User: The target is N-alpha-acetyltransferase 40 from Phlebobranchia.

Target sequence: MIVLKGELWRKSAKAKDKKQKRKEESERTDRCWKLVDEADRVEDVLKDFVSFKKFTRNGLNLDLECFTSANLDPDILNWAFLLTKENMQNQYESNWGWNDKEKLKELKEDRIKFLVAFDENKKPVAFTSFRFDLDFGEPVVYCYEIQLINSVQRKGLGKFLIQILHLFAIRYQMHKVVATVLHTNTASRNFFIEKLKYTTDDTSPLDECYEIISKSVTQRN

Starting minibinder sequence: MSISEIAKKVEELIEELFEQFSEDEQDYAFLKGLMKLFKEGLGNKDALKMILEILEDMKDEDSDDDD

The predicted pose of the binder on its target:
């Protein structure tokens, strides 16, 4: 009786603790997915950020718009692809290879959003593509691309675009903004790591040609 | 820096920048948006640091990214 009672109590306590831990983890995961899904369903994430729709510094006068993959003009999508190819193809070929179809497929993924800057003639001059996602159990803004034409580079626009992604992360309660950079892309690494103070993400692999970097925007615990 | 120290710098810089912009300027509207986010982020050190970085960039017009 006493030994049976004590042993039964310990087994019941262990089972209850394990069940409670699984329930708490499942509830946390559900809350994180709800945040991601709510952010993803926002048709125009800039609508609540009207003040951020203009960039008027260093001789630039740009209008910013945000699109989903579903409502992005195909001509702008093709422009974004060609700009990415122009800027990145040589880097990719030295590392993980360049493939037109694979890059286009990535840009056309249904949850990808595009923040695009337009000049006074309504021509696109820069973009960042991103997604709200659950990455290794963390709600994140994942930045897939940031690309600028030469004439608008080095004028603070790139930093402004990424700062808007940081504001999205704060607004929609994502934990961090995440990007993947090739080790050989010194310009991109200097931009994110030195200028924007990104650090190696916990999920970054050790033996790859790339590094996963991130910047925290909310508490992870 | 502590959360309270960052929050104090954010408040001081917001107040300073509001004195620099008229109500019909884009930067005034941008600053109001940041103030709203600041109030939502008061218990989060990383969010406050990020807001402070943006505010410092607004104050320092000569600080351009070369990337």
């Amino acid at each position: 009786m006493i030994v049976l009672k004590g042993e039964l109590w310990r087994k019941s306590a262990k089972a209850k603790d394990k069940k409670q831990k699984r329930k708490e983890e499942s509830e946390r995961t559900d809350r994180c997915w709800k945040l991601v899904d709510e952010a993803d369903r926002v048709e125009d994430v800039l609508k609540d950020f009207v003040s951020f729709k203009k960039f008027t510094r260093n001789g630039l006068n740009l209008d910013l718009e945000c699109f989903t993959s579903a409502n992005l003009d195909p001509d702008i999508l093709n422009w974004a692809f060609l700009l990415t190819k122009e800027n990145m193809q040589n880097q990719y070929e030295s590392n993980w290879g360049w493939n037109d179809k694979e890059k286009l497929k990535e840009l056309k993924e249904d949850r990808i959003k595009f923040l695009v800057a337009f000049d006074e003639n309504k021509k696109p001059v820069a973009f960042t593509s991103f997604r709200f996602d659950l990455d290794f159990g963390e709600p994140v803004v994942y930045c897939y691309e940031i690309q600028l034409i030469n004439s608008v580079q080095r004028k603070g626009l790139g930093k402004f675009l990424i700062q808007i992604l940081h504001l999205f992360a704060i607004r929609y309660q994502m934990h961090k903004v995440v990007a993947t950079v090739l080790h050989t892309n010194t310009a991109s690494r200097n931009f994110f790591i030195e200028k924007l103070k990104y650090t190696t993400d916990d999920t970054s692999p050790l033996d790859e040609c790339y590094e996963i970097i991130s910047k925290s925007v909310t508490q992870r615990n | 820096m502590s959360i309270s120290e960052i929050a104090k710098k954010v408040e001081e810089l917001i107040e300073e920048l509001f004195e620099q912009f008229s109500e019909d300027e884009q930067d005034y509207a941008f600053l109001k948006g940041l103030m709203k986010l600041f109030k939502e982020g008061l218990g989060n050190k990383d969010a406050l640091k990020m807001i402070l970085e943006i505010l410092e960039d607004m104050k320092d017009e000569d600080s351009d990214d070369d990337d």

Expert: Every structure and binding outcome here comes from computation rather than experiment.

User: The first round is D57Y+E61D, in the binder's third helix and the tail beyond. With no reliable starting pose, neither residue has known contacts. How would it fare?

Expert: Likely worse than the start. The variant has no reliable pose either, so contacts can't explain the drop.

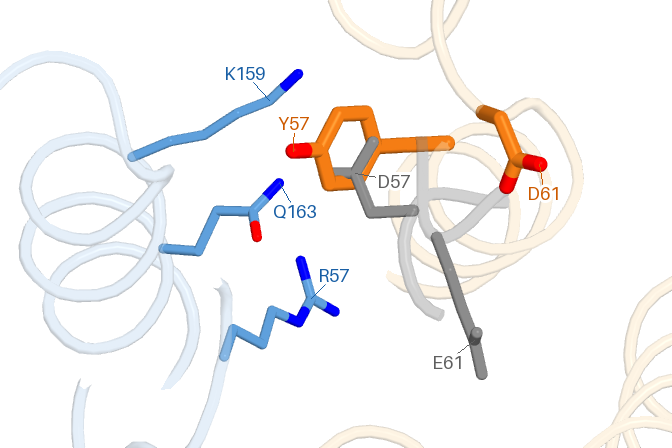
D57Y+E61D near target Arg57, Lys159 and Gln163, with old side chains gray, new ones orange and target residues blue. Each close-up shows one of several predicted models, with close polar atoms joined by dashes; the description keeps to bonds found in a majority of the models.

User: If the starting design acquires D57R alone, which way would predicted binding move?

Expert: Downward, most likely. The charge is reversed, but the binder remains unplaced and the cause is unclear.

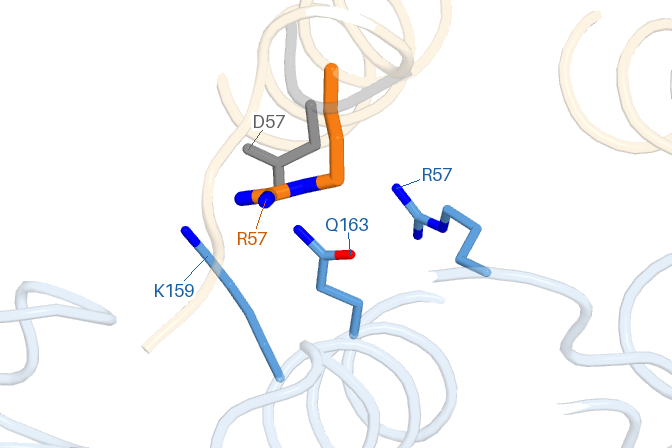
D57R with target Arg57, Lys159 and Gln163.

User: How does N44W, at a binder loop position with no established contacts, change binding?

Expert: It is predicted to erode it. There is still no trustworthy pose to explain why, and Asn44 stays.

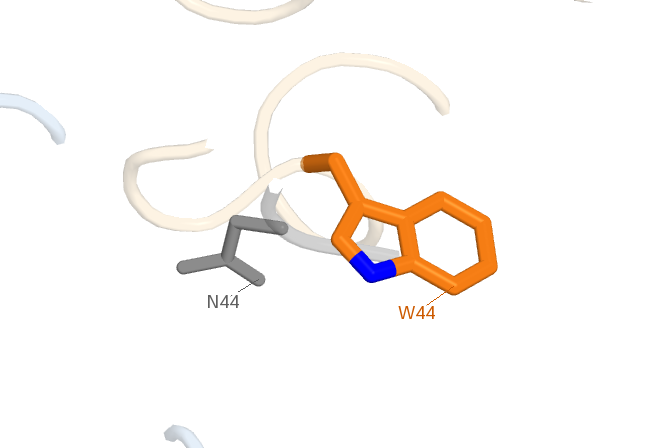
N44W, with the old binder laid onto the new pose.

User: Does D64S+D67K, replacing two unplaced acids in the binder's tail, push affinity up or down?

Expert: Neither direction, the predictions suggest. Ser64 finds no steady partner and Lys67 only grazes target Gln153 and Arg154, probably too little to matter. The starting design remains the reference.

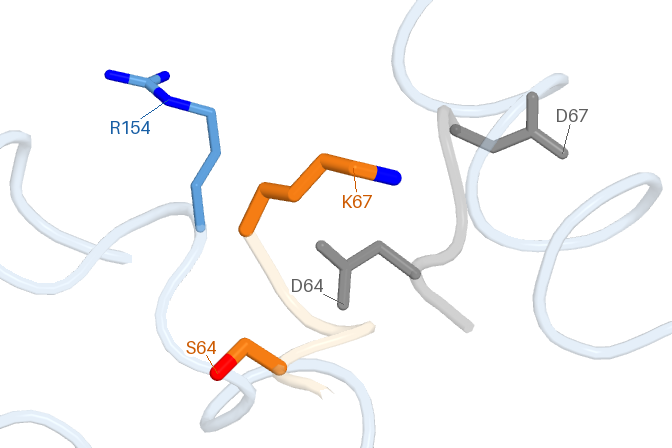
D64S+D67K near target Arg154, with the old binder laid onto the new pose.

User: F30Q+D46P changes the binder's second and third helices, again without known contacts. Is it predicted to bind more strongly?

Expert: Yes, and it becomes the best design so far. Gln30 hydrogen-bonds to the backbone of target Ser51 and rests against Phe52, while Pro46 lies on target Ser216, Val217 and Thr218. A polar anchor and a rigid ring may together settle the pose, though their shares can't be separated.

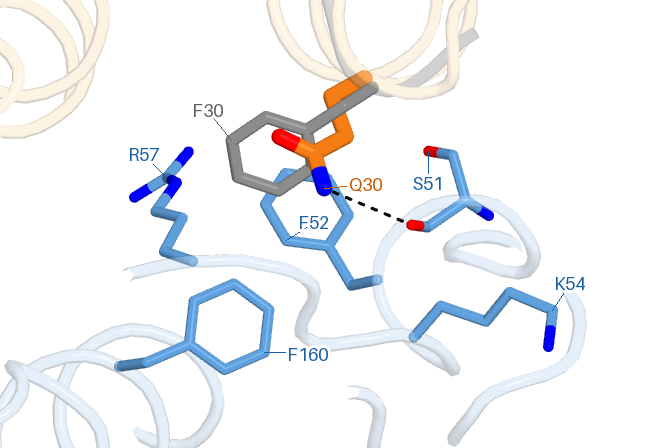
F30Q with target Ser51, Phe52 and Lys54.

User: Binder Met50 sits against target His166, Lys215 and Val217. How would M50I compare with the best design so far?

Expert: Likely better, so it is kept. Ile50 holds those contacts and adds target Ile170, while binder Leu37 now reaches target Leu167. The branched, less flexible side chain probably fits this largely nonpolar patch more snugly.

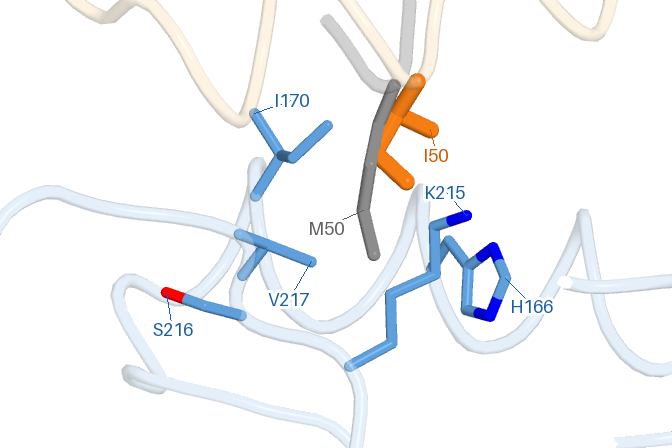
M50I with target His166, Ile170, Lys215 and Val217.

User: Binder Leu37, in the second helix, contacts target Phe49 and Leu167, and tail residue Asp66 brushes target Arg154. Where would L37D+D66A move binding?

Expert: Sharply downward in the prediction. Asp37 hydrogen-bonds to target Ser51 instead, and Ala66 makes only glancing contacts. The pose shifts, and despite new contacts elsewhere, binder Gln26, Ala29 and Gln30 lose their hydrogen bonds to Ser51. Putting a charge against a greasy patch is the likelier culprit, though it isn't tested alone.

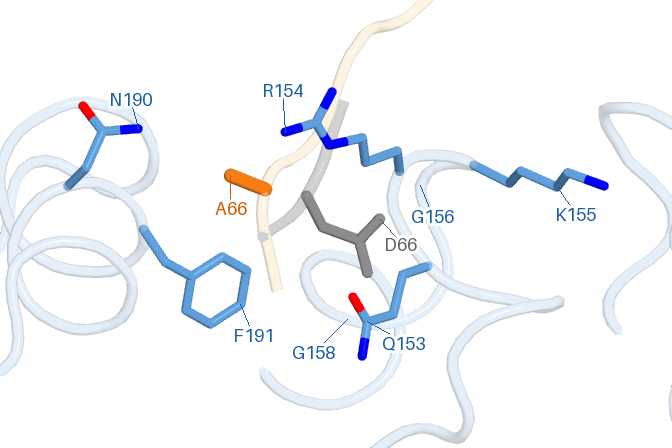
D66A with target Gln153, Arg154 and Phe191.

User: Binder Ile50 touches target His166, Ile170, Lys215 and Val217, while Asp65 skims target Arg154. What does I50L+D65H do?

Expert: It weakens predicted binding. His65 gains a hydrogen bond to target Asn58, but Leu50 keeps only His166. Leucine branches farther from the backbone than isoleucine, so shape may matter here as well as greasiness.

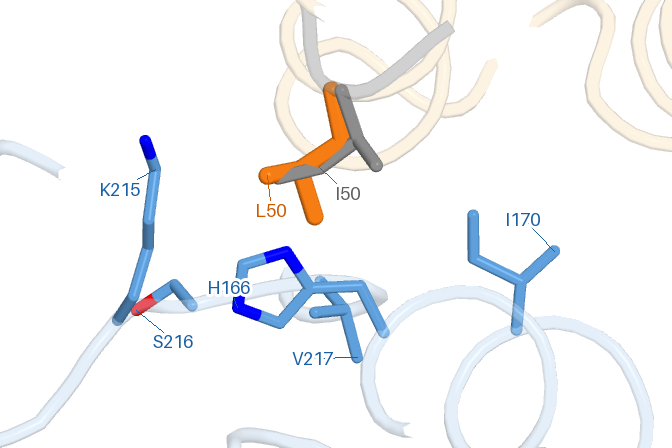
I50L with target His166, Ile170, Lys215 and Val217.

User: I50N+M58D changes that same isoleucine and binder Met58, which lightly touches target Arg57. Up or down?

Expert: Far down, by prediction, and the binder no longer has a dependable pose. A polar asparagine plausibly can't replace the nonpolar packing, although Asp58 may contribute.

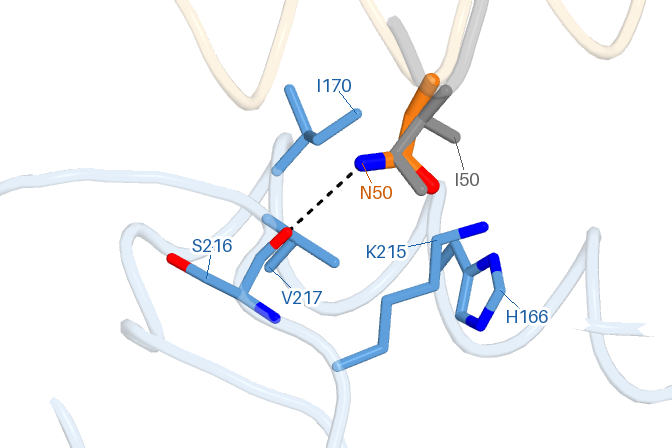
I50N with target His166, Ile170, Lys215 and Val217.

User: In the binder's third helix, Pro46 lies on target Val217, Thr218 and Gln219, and Ile54 on target Gln163 and Leu167. Is P46E+I54V predicted to bind more strongly?

Expert: No, it appears to bind more weakly. Glu46 loses Gln219 and the shorter Val54 loses Leu167. Either loss could loosen the helix's grip, so both original residues stay.

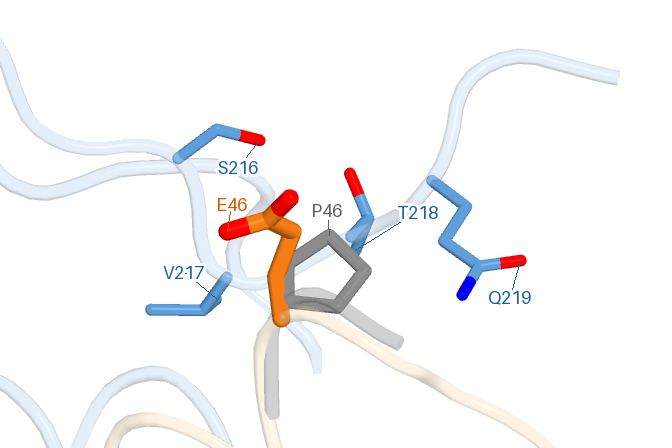
P46E with target Val217, Thr218 and Gln219.

User: How would L37Y+K45R fare? Binder Leu37 still meets target Phe49 and Leu167, and Lys45 just reaches target Gln219.

Expert: Likely far worse than the best design so far. Tyr37 keeps Phe49 and hydrogen-bonds to the backbone of target Asp48, but loses Leu167, and binder Ala29 loses its bond to target Ser51. Arg45 behaves much like the lysine. As with aspartate, position 37 seems to trade useful nonpolar packing for a polar contact.

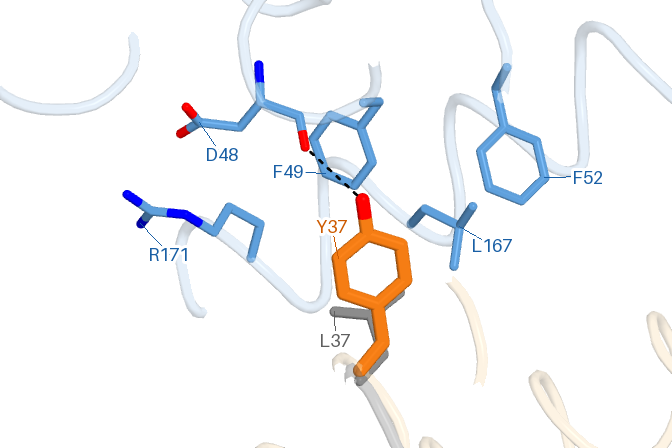
L37Y with target Asp48, Phe49 and Leu167.

User: In the binder's second helix, Ala29 hydrogen-bonds through its backbone to target Ser51, which Gly33 only brushes. Which way would A29G+G33A move binding?

Expert: Strongly upward in the prediction, and both swaps carry forward. Gly29 merely grazes Ser51, and Ala33 lightly touches target Asp48, Phe49 and Phe52. The backbone bond to target Lys54 passes from binder Gln30 to Gln26, and binder Leu34 takes over target Leu167 from Leu37. Relocating a methyl group may let the helix seat better, but these modest changes don't fully explain the gain.

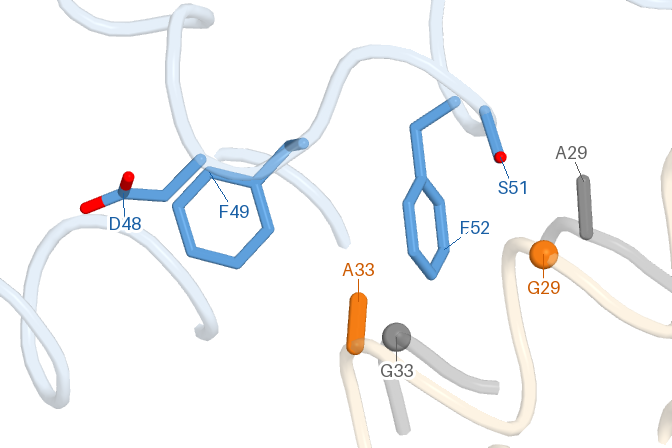
A29G+G33A with target Asp48, Phe49, Ser51 and Phe52.

User: Binder Asp57 now forms a salt bridge with target Lys159 and a hydrogen bond with Gln163, while Asp67 has no steady partner. How does D57S+D67S change binding?

Expert: It leaves predicted binding about as is, and isn't kept. Ser57 hydrogen-bonds to both residues, and Ser67 only skims the target around Phe191. A small polar group seems sufficient at 57, which would also fit the earlier setbacks with bulky tyrosine and arginine.

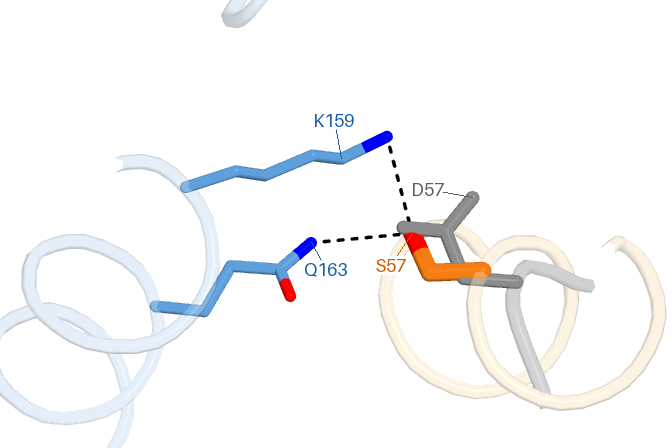
D57S with target Lys159 and Gln163.

User: Neither binder Gly41, in the second helix, nor Leu48, in the third, touches the target steadily. Does G41N+L48T push affinity up or down?

Expert: Up, according to the prediction, giving a new best design so far. Asn41 just reaches target Ile170, and Thr48 still has no steady contact. That hardly explains the gain, which might arise within the binder itself.

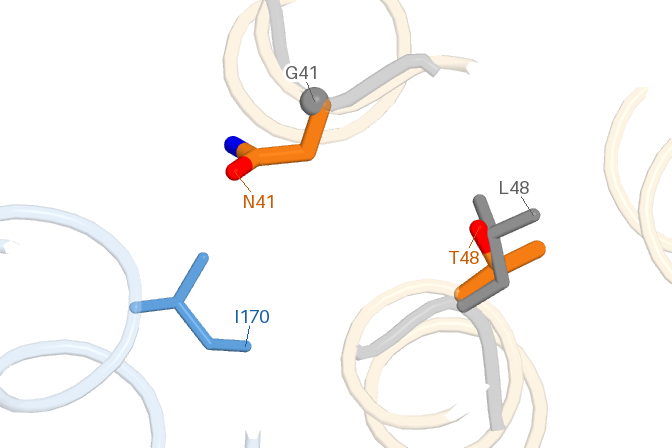
G41N+L48T with target Ile170.

User: Binder Gln26 hydrogen-bonds to target Thr56 and the backbones of Ser51 and Lys54, and leans on Lys54. Binder Asp60 has no steady partner. Is Q26E+D60E predicted to bind more strongly?

Expert: No, it appears comparable, and isn't adopted. Glu26 keeps the Thr56 bond and the Lys54 packing but loses the backbone bonds, and Glu60 stays free. A negative charge near the lysine may offset that loss.

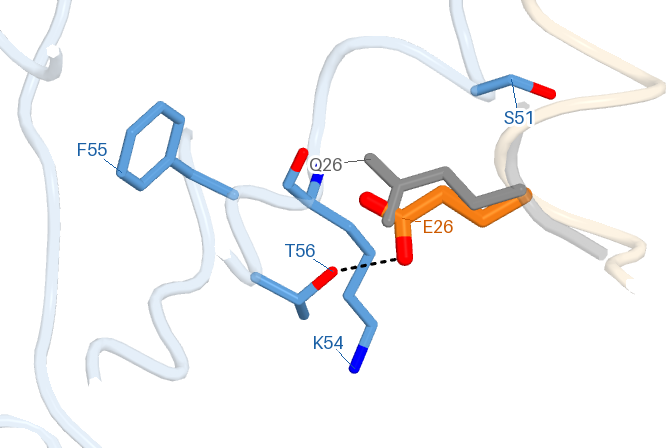
Q26E with target Ser51, Lys54 and Thr56.

User: Q26Y+K45H replaces that same glutamine and binder Lys45, which grazes target Gln219. How would it fare?

Expert: Likely far worse, with no credible pose remaining. Tyrosine may be too bulky for a spot that accepts slender glutamine or glutamate, though His45 could share the blame.

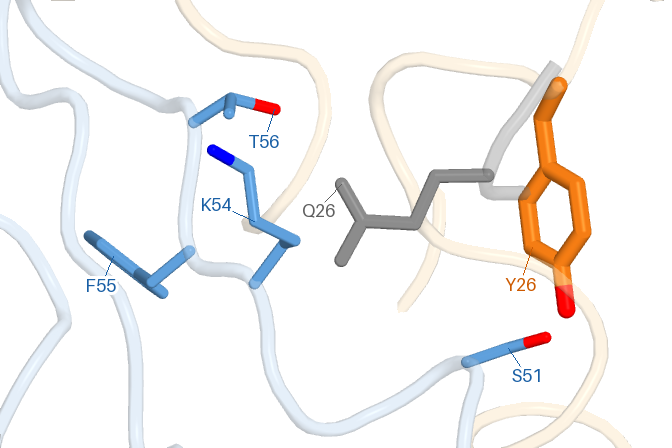
Q26Y with target Ser51, Lys54 and Thr56, the variant laid onto the earlier design's pose.

User: Which design is best overall, and what does this target want?

Expert: The best carries A29G+F30Q+G33A+G41N+D46P+L48T+M50I. It has a confident modelled interface and is predicted to bind far better than the start.

Its sequence is: MSISEIAKKVEELIEELFEQFSEDEQDYGQLKALMKLFKENLGNKPATKIILEILEDMKDEDSDDDD

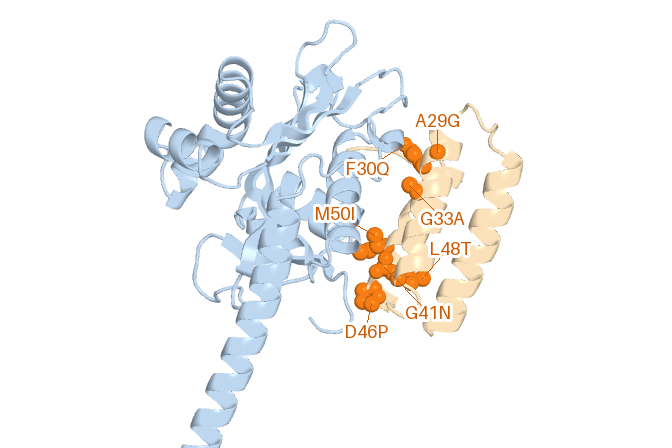
The whole final complex, with the target pale blue, the binder pale orange and side chains that differ from the start as orange spheres.

The predictions favor a nonpolar center from the binder's second and third helices. Leu34 and Leu37 cover target Phe49, Phe52, Leu167 and Ile170, while Ile54 meets target Gln163 and Leu167. Isoleucine at 50, the one improvement isolated by a single swap, fits against target His166, Ile170, Lys215 and Val217, with Pro46 nearby on Val217 to Gln219. Glycine at 29 and alanine at 33 are favored as a pair, as are Asn41 and Thr48, for less clear reasons.

Around that center, they favor polar side chains. Binder Gln26 and Gln30 hydrogen-bond to the target's Ser51 to Thr56 stretch, with glutamate tolerated at 26. Binder Asn44 bonds to the backbone of target Val217, Glu53 pairs with target Lys215, and aspartate or serine at 57 meets target Lys159 and Gln163. In the tail, Asp65 pairs with target Lys195 and Asp67 rests on Phe191, though no tail swap brings a predicted gain.

The predictions argue against bulky residues at 26, 44 and 57, aspartate or tyrosine at 37, leucine or asparagine at 50, and glutamate at 46 with valine at 54. Most of these warnings come from paired swaps, so blame on any one residue remains an inference.